# Designing an antibody against translation initiation factor IF-3

How does an antibody grip a surface where greasy and charged groups lie side by side? This site on translation initiation factor IF-3 from Eubacteriales offers leucine, isoleucine and methionine on its strands, with acidic and basic side chains close by. Covering nonpolar atoms is generally favorable, but any charge covered along with them gives up its water and needs a partner in return.

The target sequence: MIIKEQQINEQIRDKEIRLIGEEGEQLGIMSAKDAQNLASSKNLDLVKISPNSNPPVCKIMDYGKYKYEIAKKEKESKKNKKSYL

The starting antibody Fv: VH: DVQLQESGPSLVKPSQTLSLTCSVTGDSDGDFAVSWIRKFPGNRLEYMGYVNSDGTAYYNPSLKSRISITRDTSKNQYYLDLNSVTTEDTATYYCANLNGFYWGQGTLVTVSA VL: DIVLTQSPATLSVTPGNSVSLSCRASQSIGKVLHWYQQKSHESPRLLIKFATELESGIPSRFSGSGSGTDFTLSINSVETEDFGMYFCQQNLDLPLTFGGGTKLEIK

The predicted pose of the binder on its target:
């Protein structure tokens, strides 16, 4: 599984988004600018997690940690699959 | 520090179009999204709609056929047009950012013959 | 539309006493509920965002609680400057909606 690069922070070109908080709570509809301000105030990233939704869904998270955890799970999955060969 | 200020006529006759301007300062990026909200006599608040910085708008279905919200990209100004007004459109009109954290001072518009 | 019902419609209080204002949503809105104060001839002033977060510059005698459908704004030891209208607003779904307001007045 290839780890897809998600749009984060200033890469998000959408003008309105639905925001999910770092604990998974819904934070409602707001401009991407206001969502970025909220994420930055927590020293976290704004990450577009559902680009095909209308409006797109974004989440506040530590993106570096998220990417690390996804890469780790992919590595474990490939290891388990190869053990049957 | 973002600031919003409404301007426009204080008196409009029935059947005419109510036209208001929201001027936004302190938004160096020009990415501000503006909502319009009105407060009727009797203190009921109604969300009218918004426009994003790219001109995409949402209108409350209760007003859909009568409302237009637009933006002038060169002036950082946002406009409300409400067509075919009646005395029931008498209200104080506010502009605010989309999530409602920043509000203008409001402007009273009276619809009267 | 998500309907917000505020109660009571009017609340009379002697300064120094504490009060609680209720806002009830017609469906769960999580914590996407904001509280505003509006005095005569002024614009709404944000007090509490996301049900519980006190806005910068707002006195600590204001607090918010609740989630889902039942929300409360509390004012501990009401001061004379606190009299006016209080509105709740949901920002979860369009159209954004407001409660009918609670008028806080001197007893």
């Amino acid at each position: 599984m290839i780890i897809k690069e998600q749009q984060i922070n200033e890469q998000i070109r959408d003008k309105e988004i639905r925001l999910i908080g770092e604990e998974g709570e819904q934070l409602g509809i707001m401009s991407a600018k206001d969502a970025q301000n909220l994420a930055s105030s927590k020293n976290l990233d704004l990450v577009k997690i559902s680009p095909n939704s209308n409006p797109p869904v974004c989440k506040i998270m530590d993106y570096g940690k998220y990417k690390y955890e996804i890469a780790k799970k992919e590595k474990e999955s490939k290891k388990n699959k190869k053990s049957y060969l | 520090d973002v600031q919003l200020q409404e301007s426009g006529p204080s008196l409009v006759k029935p059947s005419q179009t109510l036209s208001l301007t929201c001027s936004v300062t302190g938004d160096s990026d020009g990415d501000f999204a503006v909502s319009w909200i009105r407060k009727f006599p009797g203190n009921r608040l109604e969300y009218m709609g918004y426009v994003n910085s790219d001109g995409t708008a949402y209108y409350n279905p209760s007003l859909k056929s009568r409302i237009s919200i637009t933006r002038d990209t060169s002036k950082n100004q946002y406009y409300l047009d409400l067509n075919s007004v009646t005395t029931e459109d008498t209200a104080t009109y506010y502009c605010a950012n989309l999530n409602g954290f920043y509000w203008g001072q409001g402007t009273l518009v009276t619809v009267s013959a | 539309d998500i309907v917000l019902t505020q109660s009571p419609a009017t609340l009379s209080v002697t300064p120094g006493n504490s009060v609680s204002l209720s806002c009830r949503a017609s469906q769960s809105i999580g914590k996407v509920l904001h509280w505003y104060q509006q005095k005569s001839h002024e614009s709404p002033r944000l007090l509490i965002k996301f049900a519980t977060e006190l806005e910068s510059g707002i006195p600590s005698r204001f607090s918010g609680s609740g989630s889902g459908t039942d929300f409360t704004l509390s004012i501990n030891s009401v001061e004379t400057e606190d009299f006016g209208m209080y509105f709740c607003q949901q920002n979860l779904d369009l159209p954004l909606t407001f409660g009918g307001g609670t008028k806080l007045e001197i007893k």

Antibody residues are labeled VH or VL and numbered sequentially along each chain, without a standard antibody scheme. Residues with no chain label belong to the target. All structures and binding effects here are a prediction model's estimates, and none has been measured. Each round alters the running best, initially the starting Fv, and is judged against it.

## Round 1: VH Ala57→Thr / VL Glu55→Leu

These swaps add a branched side chain to CDR-H2 and remove a charge from CDR-L2. Neither original residue has a lasting contact with the target.

Predicted affinity falls sharply, and both swaps are dropped. The model cannot place the variant reliably. The contacts offer no explanation, and either swap could be responsible.

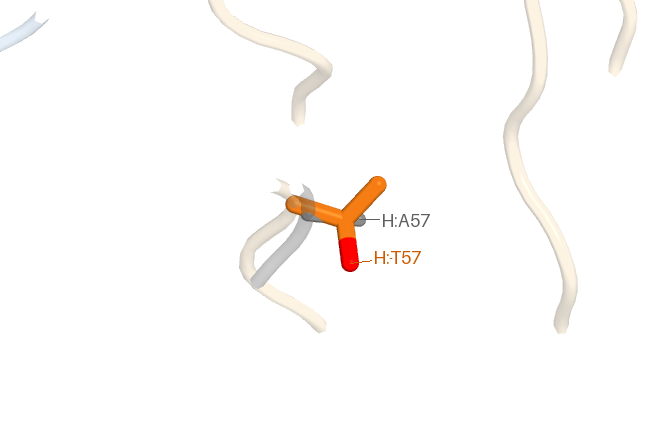
VH Ala57→Thr in an overlay with no target residue near enough to draw; close-ups show old side chains in gray, new ones in orange and target residues in blue. Only one of the repeated predictions is pictured each time, with dashes for its possible hydrogen bonds; the text counts only contacts that most of the models share.

## Round 2: VH Asp27→Phe

VH Asp27, in CDR-H1, forms a salt bridge with Lys33. The swap replaces its carboxylate with an aromatic ring.

Predicted affinity falls, so the aspartate stays. The variant's binding position is uncertain, but phenylalanine cannot form a salt bridge, and the lost charge pairing is a likely cause.

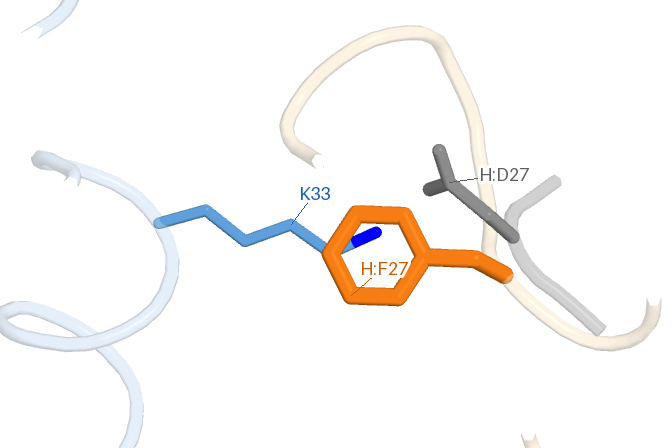
VH Asp27→Phe in an overlay with the target's Lys33.

## Round 3: VL Leu94→Asp

In CDR-L3, VL Leu94 rests against Ile29. Aspartate has a similar branched shape but is shorter and charged.

The result is a steep fall in predicted affinity, and the swap is discarded. No dependable complex emerges. A carboxylate beside Ile29 would probably shed water without finding a polar partner.

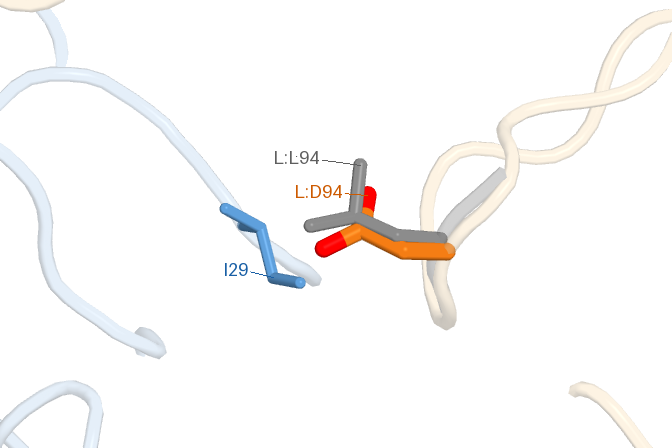
VL Leu94→Asp in an overlay with Ile29.

## Round 4: VL Leu92→Tyr / VL Leu94→Trp

Two CDR-L3 leucines become aromatic. VL Leu92 lies against Gln26 and hydrogen-bonds to Arg18 through its backbone, while VL Leu94 touches Ile29.

Predicted affinity falls a long way, and both leucines are retained. The model finds no convincing fit. The rings may crowd a loop that already sits close to the target, though their separate effects are unknown.

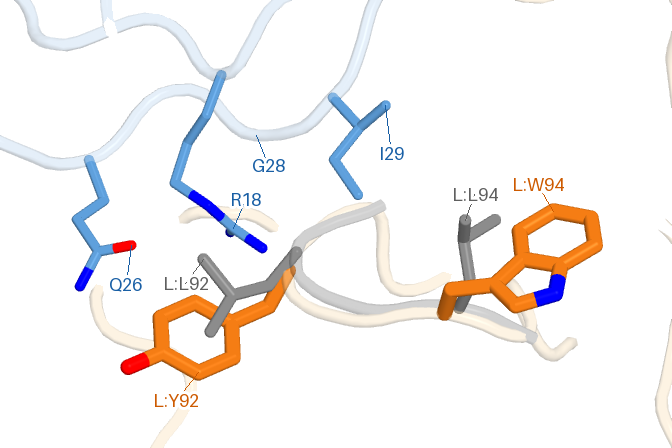
VL Leu92→Tyr / VL Leu94→Trp in an overlay with Arg18, Gln26, Gly28 and Ile29.

## Round 5: VH Leu98→Tyr / VL Phe50→Trp

VH Leu98 in CDR-H3 contacts Met30, and VL Phe50 in CDR-L2 contacts Leu27. Both swaps enlarge a side chain facing a nonpolar residue.

This pair is set aside, since predicted affinity falls heavily. The variant has no trustworthy placement. Extra bulk helps only where there is room for it, and at least one of these positions may have none.

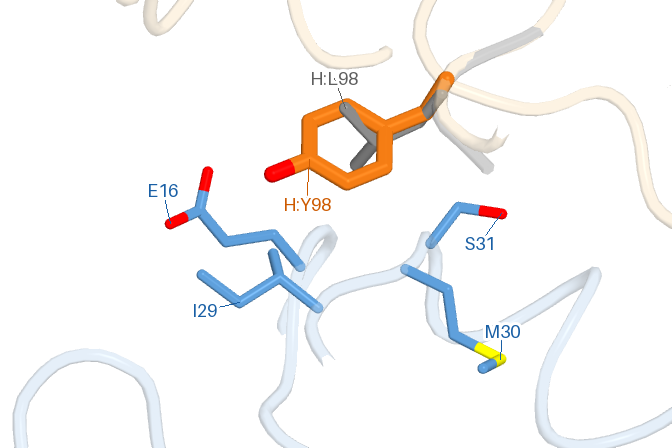
VH Leu98→Tyr in an overlay with Glu16, Ile29, Met30 and Ser31.

## Round 6: VH Asn52→Gln / VL Val32→Tyr

VH Asn52 in CDR-H2 hydrogen-bonds to Glu16 and leans on Lys15. VL Val32 in CDR-L1 covers Leu27 and Gly28. The swaps lengthen the amide and replace the valine with a large ring.

Predicted affinity falls far below that of the running best, which stands. The docking is too uncertain to show new contacts. Glutamine could overshoot its partner, or tyrosine could prevent a close approach to Gly28.

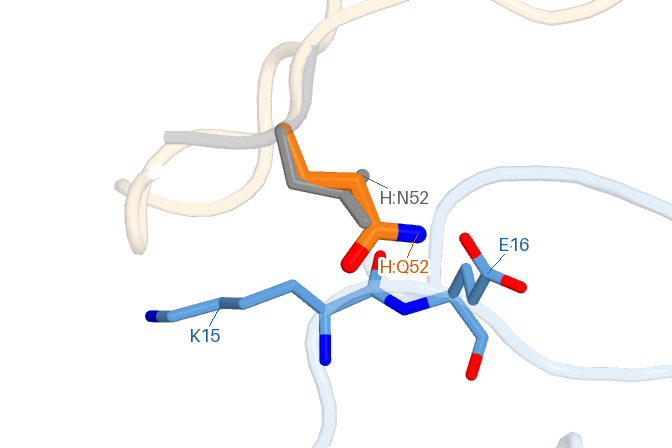
VH Asn52→Gln in an overlay with Lys15 and Glu16.

## Round 7: VH Asn99→Ala / VH Phe101→Glu

Both positions lie in CDR-H3. VH Asn99 only grazes Met30 and Asp34, and VH Phe101 has no consistent target contact. One swap trims a side chain and the other adds a charge.

Predicted affinity rises greatly, and this variant becomes the running best. VH Ala99 nestles against Met30 and Ser31. VH Glu101 hydrogen-bonds to Ser31, although it also sits near the like charges of Glu16 and Asp34.

Elsewhere, VH Phe32 meets Lys15, the VH Ala33 backbone bonds to Glu16, and VL Lys49 forms a salt bridge with Asp34. VH Asp27 now pairs with Lys15, and VH Asn97 trades Asp34 for Glu16. The antibody appears to have reseated, perhaps because a smaller residue lets CDR-H3 approach more closely, but neither swap can be credited alone.

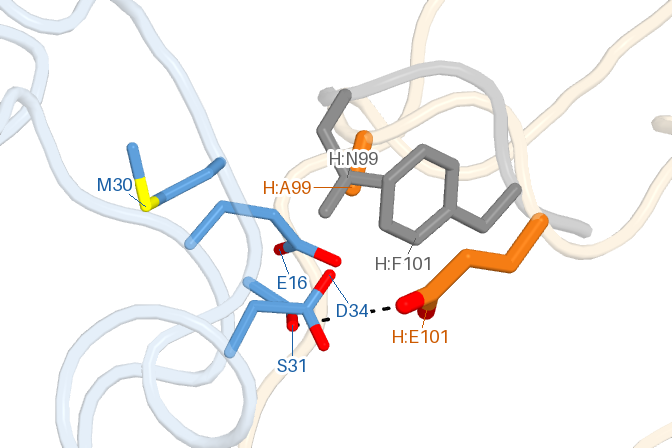
VH Asn99→Ala / VH Phe101→Glu in an overlay with Glu16, Met30, Ser31 and Asp34.

## Round 8: VH Asn97→Lys

VH Asn97 in CDR-H3 hydrogen-bonds to Glu16. Lysine puts a longer, positive side chain opposite that acid.

Predicted affinity falls steeply, and asparagine is kept. The model no longer settles on a binding arrangement. Opposite charges need suitable geometry to pair, and lysine may be too long for this space.

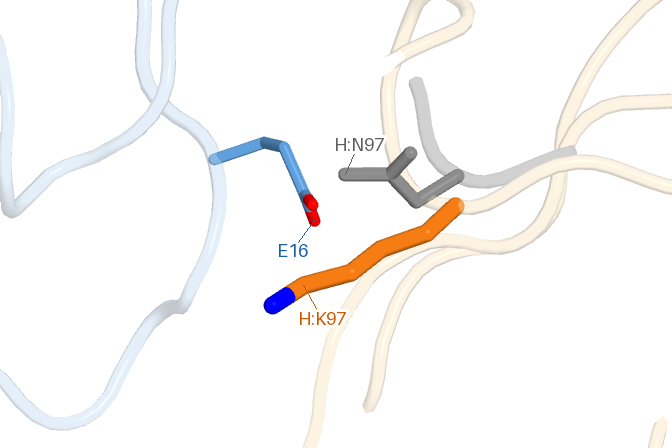
VH Asn97→Lys in an overlay with Glu16.

## Round 9: VH Thr56→Ser

VH Thr56 in CDR-H2 lies against Asn54 in a target loop. Serine keeps the hydroxyl and removes the methyl.

Predicted affinity holds about level, so the running best keeps threonine. VH Ser56 hydrogen-bonds to Asn54, which may roughly offset the lost packing.

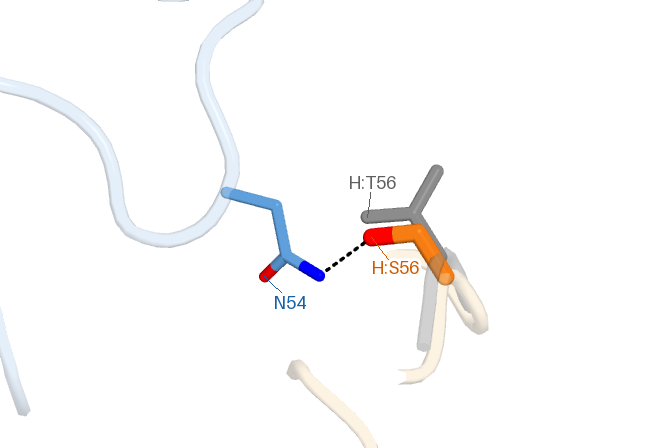
VH Thr56→Ser beside Asn54.

## Round 10: VH Asp27→Trp / VH Ala99→Tyr

VH Asp27 forms a salt bridge with Lys15, and VH Ala99 sits against Met30 and Ser31. Both receive large rings.

A large fall in predicted affinity follows, and neither swap is adopted. The modelled placement is unreliable. Losing the acid plausibly hurts, as in round 2, and tyrosine may also overfill the space that alanine occupies.

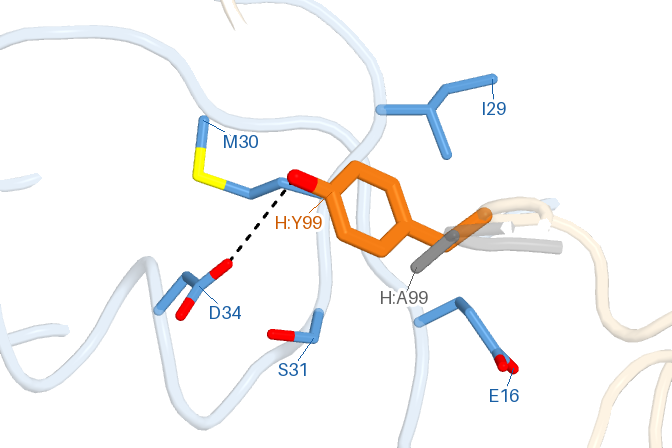
VH Ala99→Tyr with Glu16, Ile29, Met30, Ser31 and Asp34.

## Round 11: VH Ala57→Ser / VL Leu94→Ile

VH Ala57 just brushes Asn54, while VL Leu94 contacts Ile29. The swaps add a hydroxyl to the first and move the branch point of the second.

Predicted affinity is essentially unchanged, and the running best stands. VH Ser57 still only brushes Asn54, and VL Ile94 has no persistent contact. Asn54 gains packing from VH Asn52 and a backbone hydrogen bond from VH Thr56, but loses a bond to VH Tyr50. The leucine's contact with Ile29 seems dispensable here, suggesting that round 3 reflects the added charge more than the lost packing.

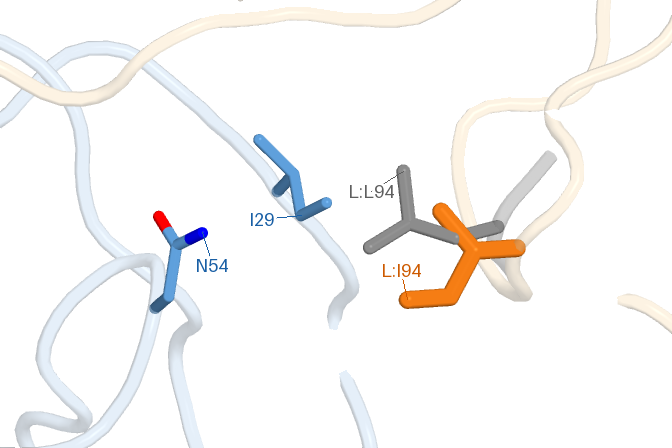
VL Leu94→Ile with Ile29 and Asn54.

## Round 12: VL Lys49→Arg

VL Lys49, a framework residue, forms a salt bridge with Asp34. Arginine carries the same charge on a broader group.

Predicted affinity falls sharply, so lysine remains. VL Arg49 keeps the salt bridge, but VH Ala99 and VH Glu101 both lose Ser31, and VL Leu94 loses Ile29. The larger group probably shifts the fit enough to pull CDR-H3 away from Ser31.

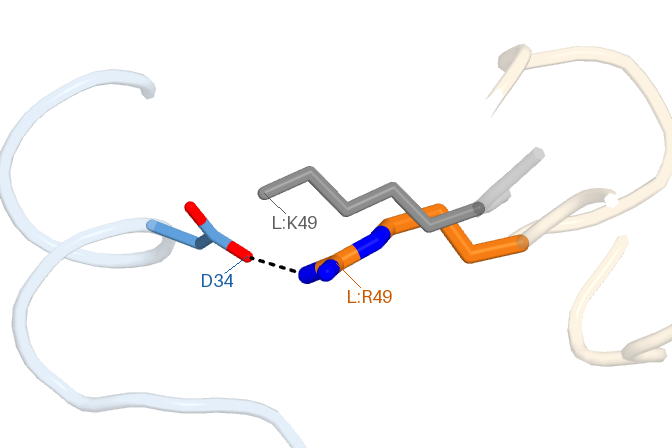
VL Lys49→Arg beside Asp34.

## Round 13: VL Leu92→Glu

VL Leu92 touches Gln26 with its side chain and bonds to Arg18 with its backbone. Glutamate brings a negative charge into this region.

The swap is rejected after a large fall in predicted affinity. No well-defined complex is found. The Arg18 bond needs no acidic side chain, and leucine's size and nonpolar surface probably suit the spot beside Gln26 better.

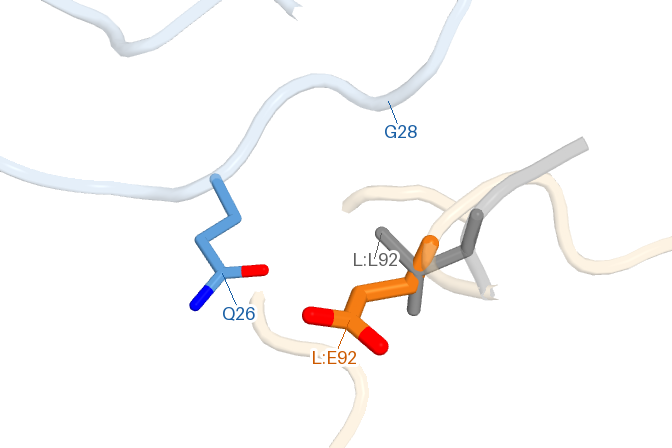
VL Leu92→Glu with Gln26 and Gly28.

## Round 14: VH Gly30→Asn

VH Gly30 in CDR-H1 makes only glancing contact with Lys15. The swap gives it a small polar side chain.

Predicted affinity hardly moves, and glycine is retained. VH Asn30 finds no regular partner on the target, so this position likely contributes little directly.

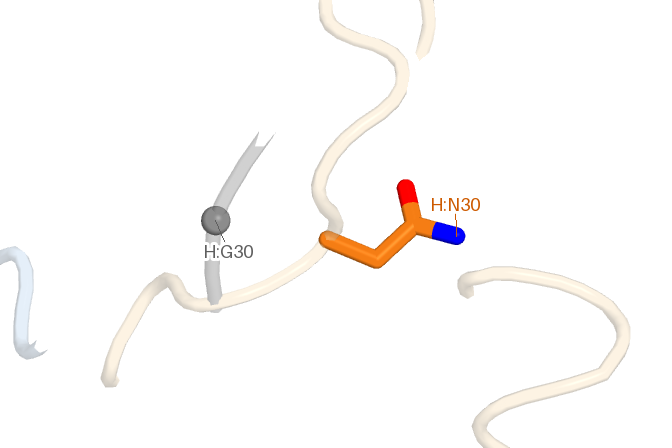
VH Gly30→Asn in an overlay, with no target residue near enough to draw.

## Round 15: VH Ala33→Thr

VH Ala33 in CDR-H1 touches Glu16 and hydrogen-bonds to it through the backbone. Threonine adds a hydroxyl and a methyl.

Predicted affinity rises, making this the new running best. VH Thr33 keeps the backbone bond but loses the packing against Glu16. VH Tyr50 gains contact with Pro55, VH Asn52 rests against Asn54, and the VH Thr56 backbone bonds to Asn54. A hydrogen bond from VH Tyr50 to Asn54 is lost, as is the contact between VL Leu94 and Ile29.

Threonine may act indirectly, by settling CDR-H2 against the target loop. Similar shifts brought no gain in round 11, however, so the contacts explain this only in part.

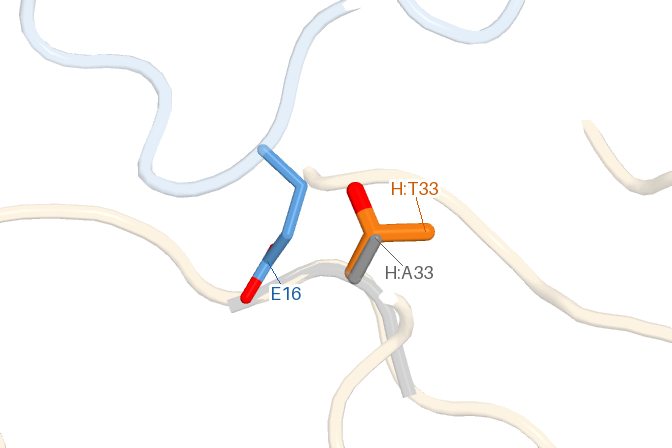
VH Ala33→Thr beside Glu16.

## Round 16: VH Asn97→Arg

VH Asn97 still hydrogen-bonds to Glu16. Arginine offers a positive charge and several hydrogen-bond donors on a long side chain.

Predicted affinity falls markedly, and the running best is unchanged. As with lysine, the model cannot position the variant with confidence. Together, the two results suggest that this position suits a short, neutral partner for Glu16.

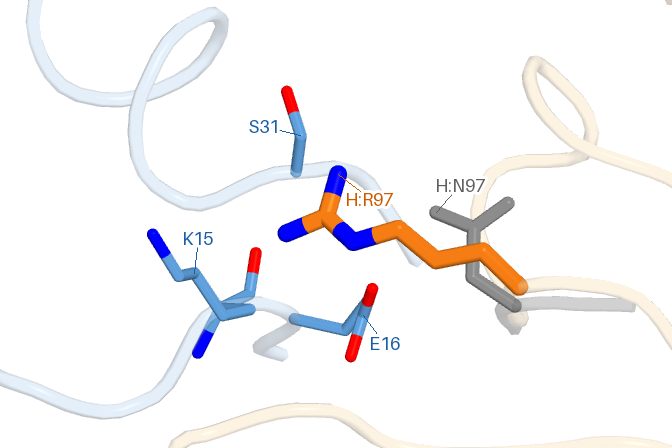
VH Asn97→Arg in an overlay with Lys15, Glu16 and Ser31.

## What this target wants from a binder

The best design overall comes from round 15 and carries VH Ala33→Thr / VH Asn99→Ala / VH Phe101→Glu. Its predicted affinity is far above that of the starting Fv, although the modelled interface is only moderately confident.

The final sequence: VH: DVQLQESGPSLVKPSQTLSLTCSVTGDSDGDFTVSWIRKFPGNRLEYMGYVNSDGTAYYNPSLKSRISITRDTSKNQYYLDLNSVTTEDTATYYCANLAGEYWGQGTLVTVSA VL: DIVLTQSPATLSVTPGNSVSLSCRASQSIGKVLHWYQQKSHESPRLLIKFATELESGIPSRFSGSGSGTDFTLSINSVETEDFGMYFCQQNLDLPLTFGGGTKLEIK

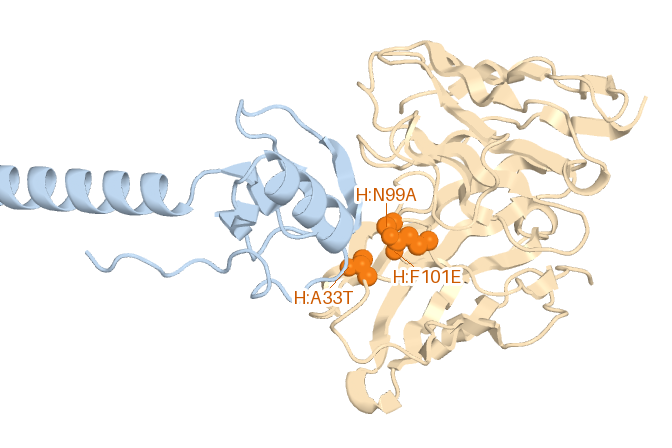
The whole final complex, with the target in pale blue, the antibody in pale orange and the side chains that differ from the start as orange spheres.

The predictions favor a compact CDR-H3. VH Asn97 supplies a short amide to Glu16, and VH Leu98 lies against Glu16, Ile29 and Pro55. Small VH Ala99 and acidic VH Glu101, favored as a pair, both meet Ser31. Around them, the model prefers an acid at VH 27 for Lys15, threonine at VH 33 beside Glu16, and lysine at VL 49 for Asp34. VH Tyr50, VH Asn52 and VH Thr56 gather around Asn54, with serine also tolerated at VH 56.

Along the target's strand, VL Asn91 hydrogen-bonds to the Ile29 backbone, an untested but persistent contact. The nonpolar VL Val32, VL Phe50 and VL Leu92 cover Leu27 and Gly28, Met30 and Asp34, and Gln26, respectively.

The predictions argue against long cations at VH 97, arginine at VL 49, and acids at VL 92 or VL 94. Every variant that introduces a larger aromatic ring also fares worse, though most carry two swaps. On this surface, the model favors modest side chains that fit closely, and a charge that looks complementary is no guarantee of a gain.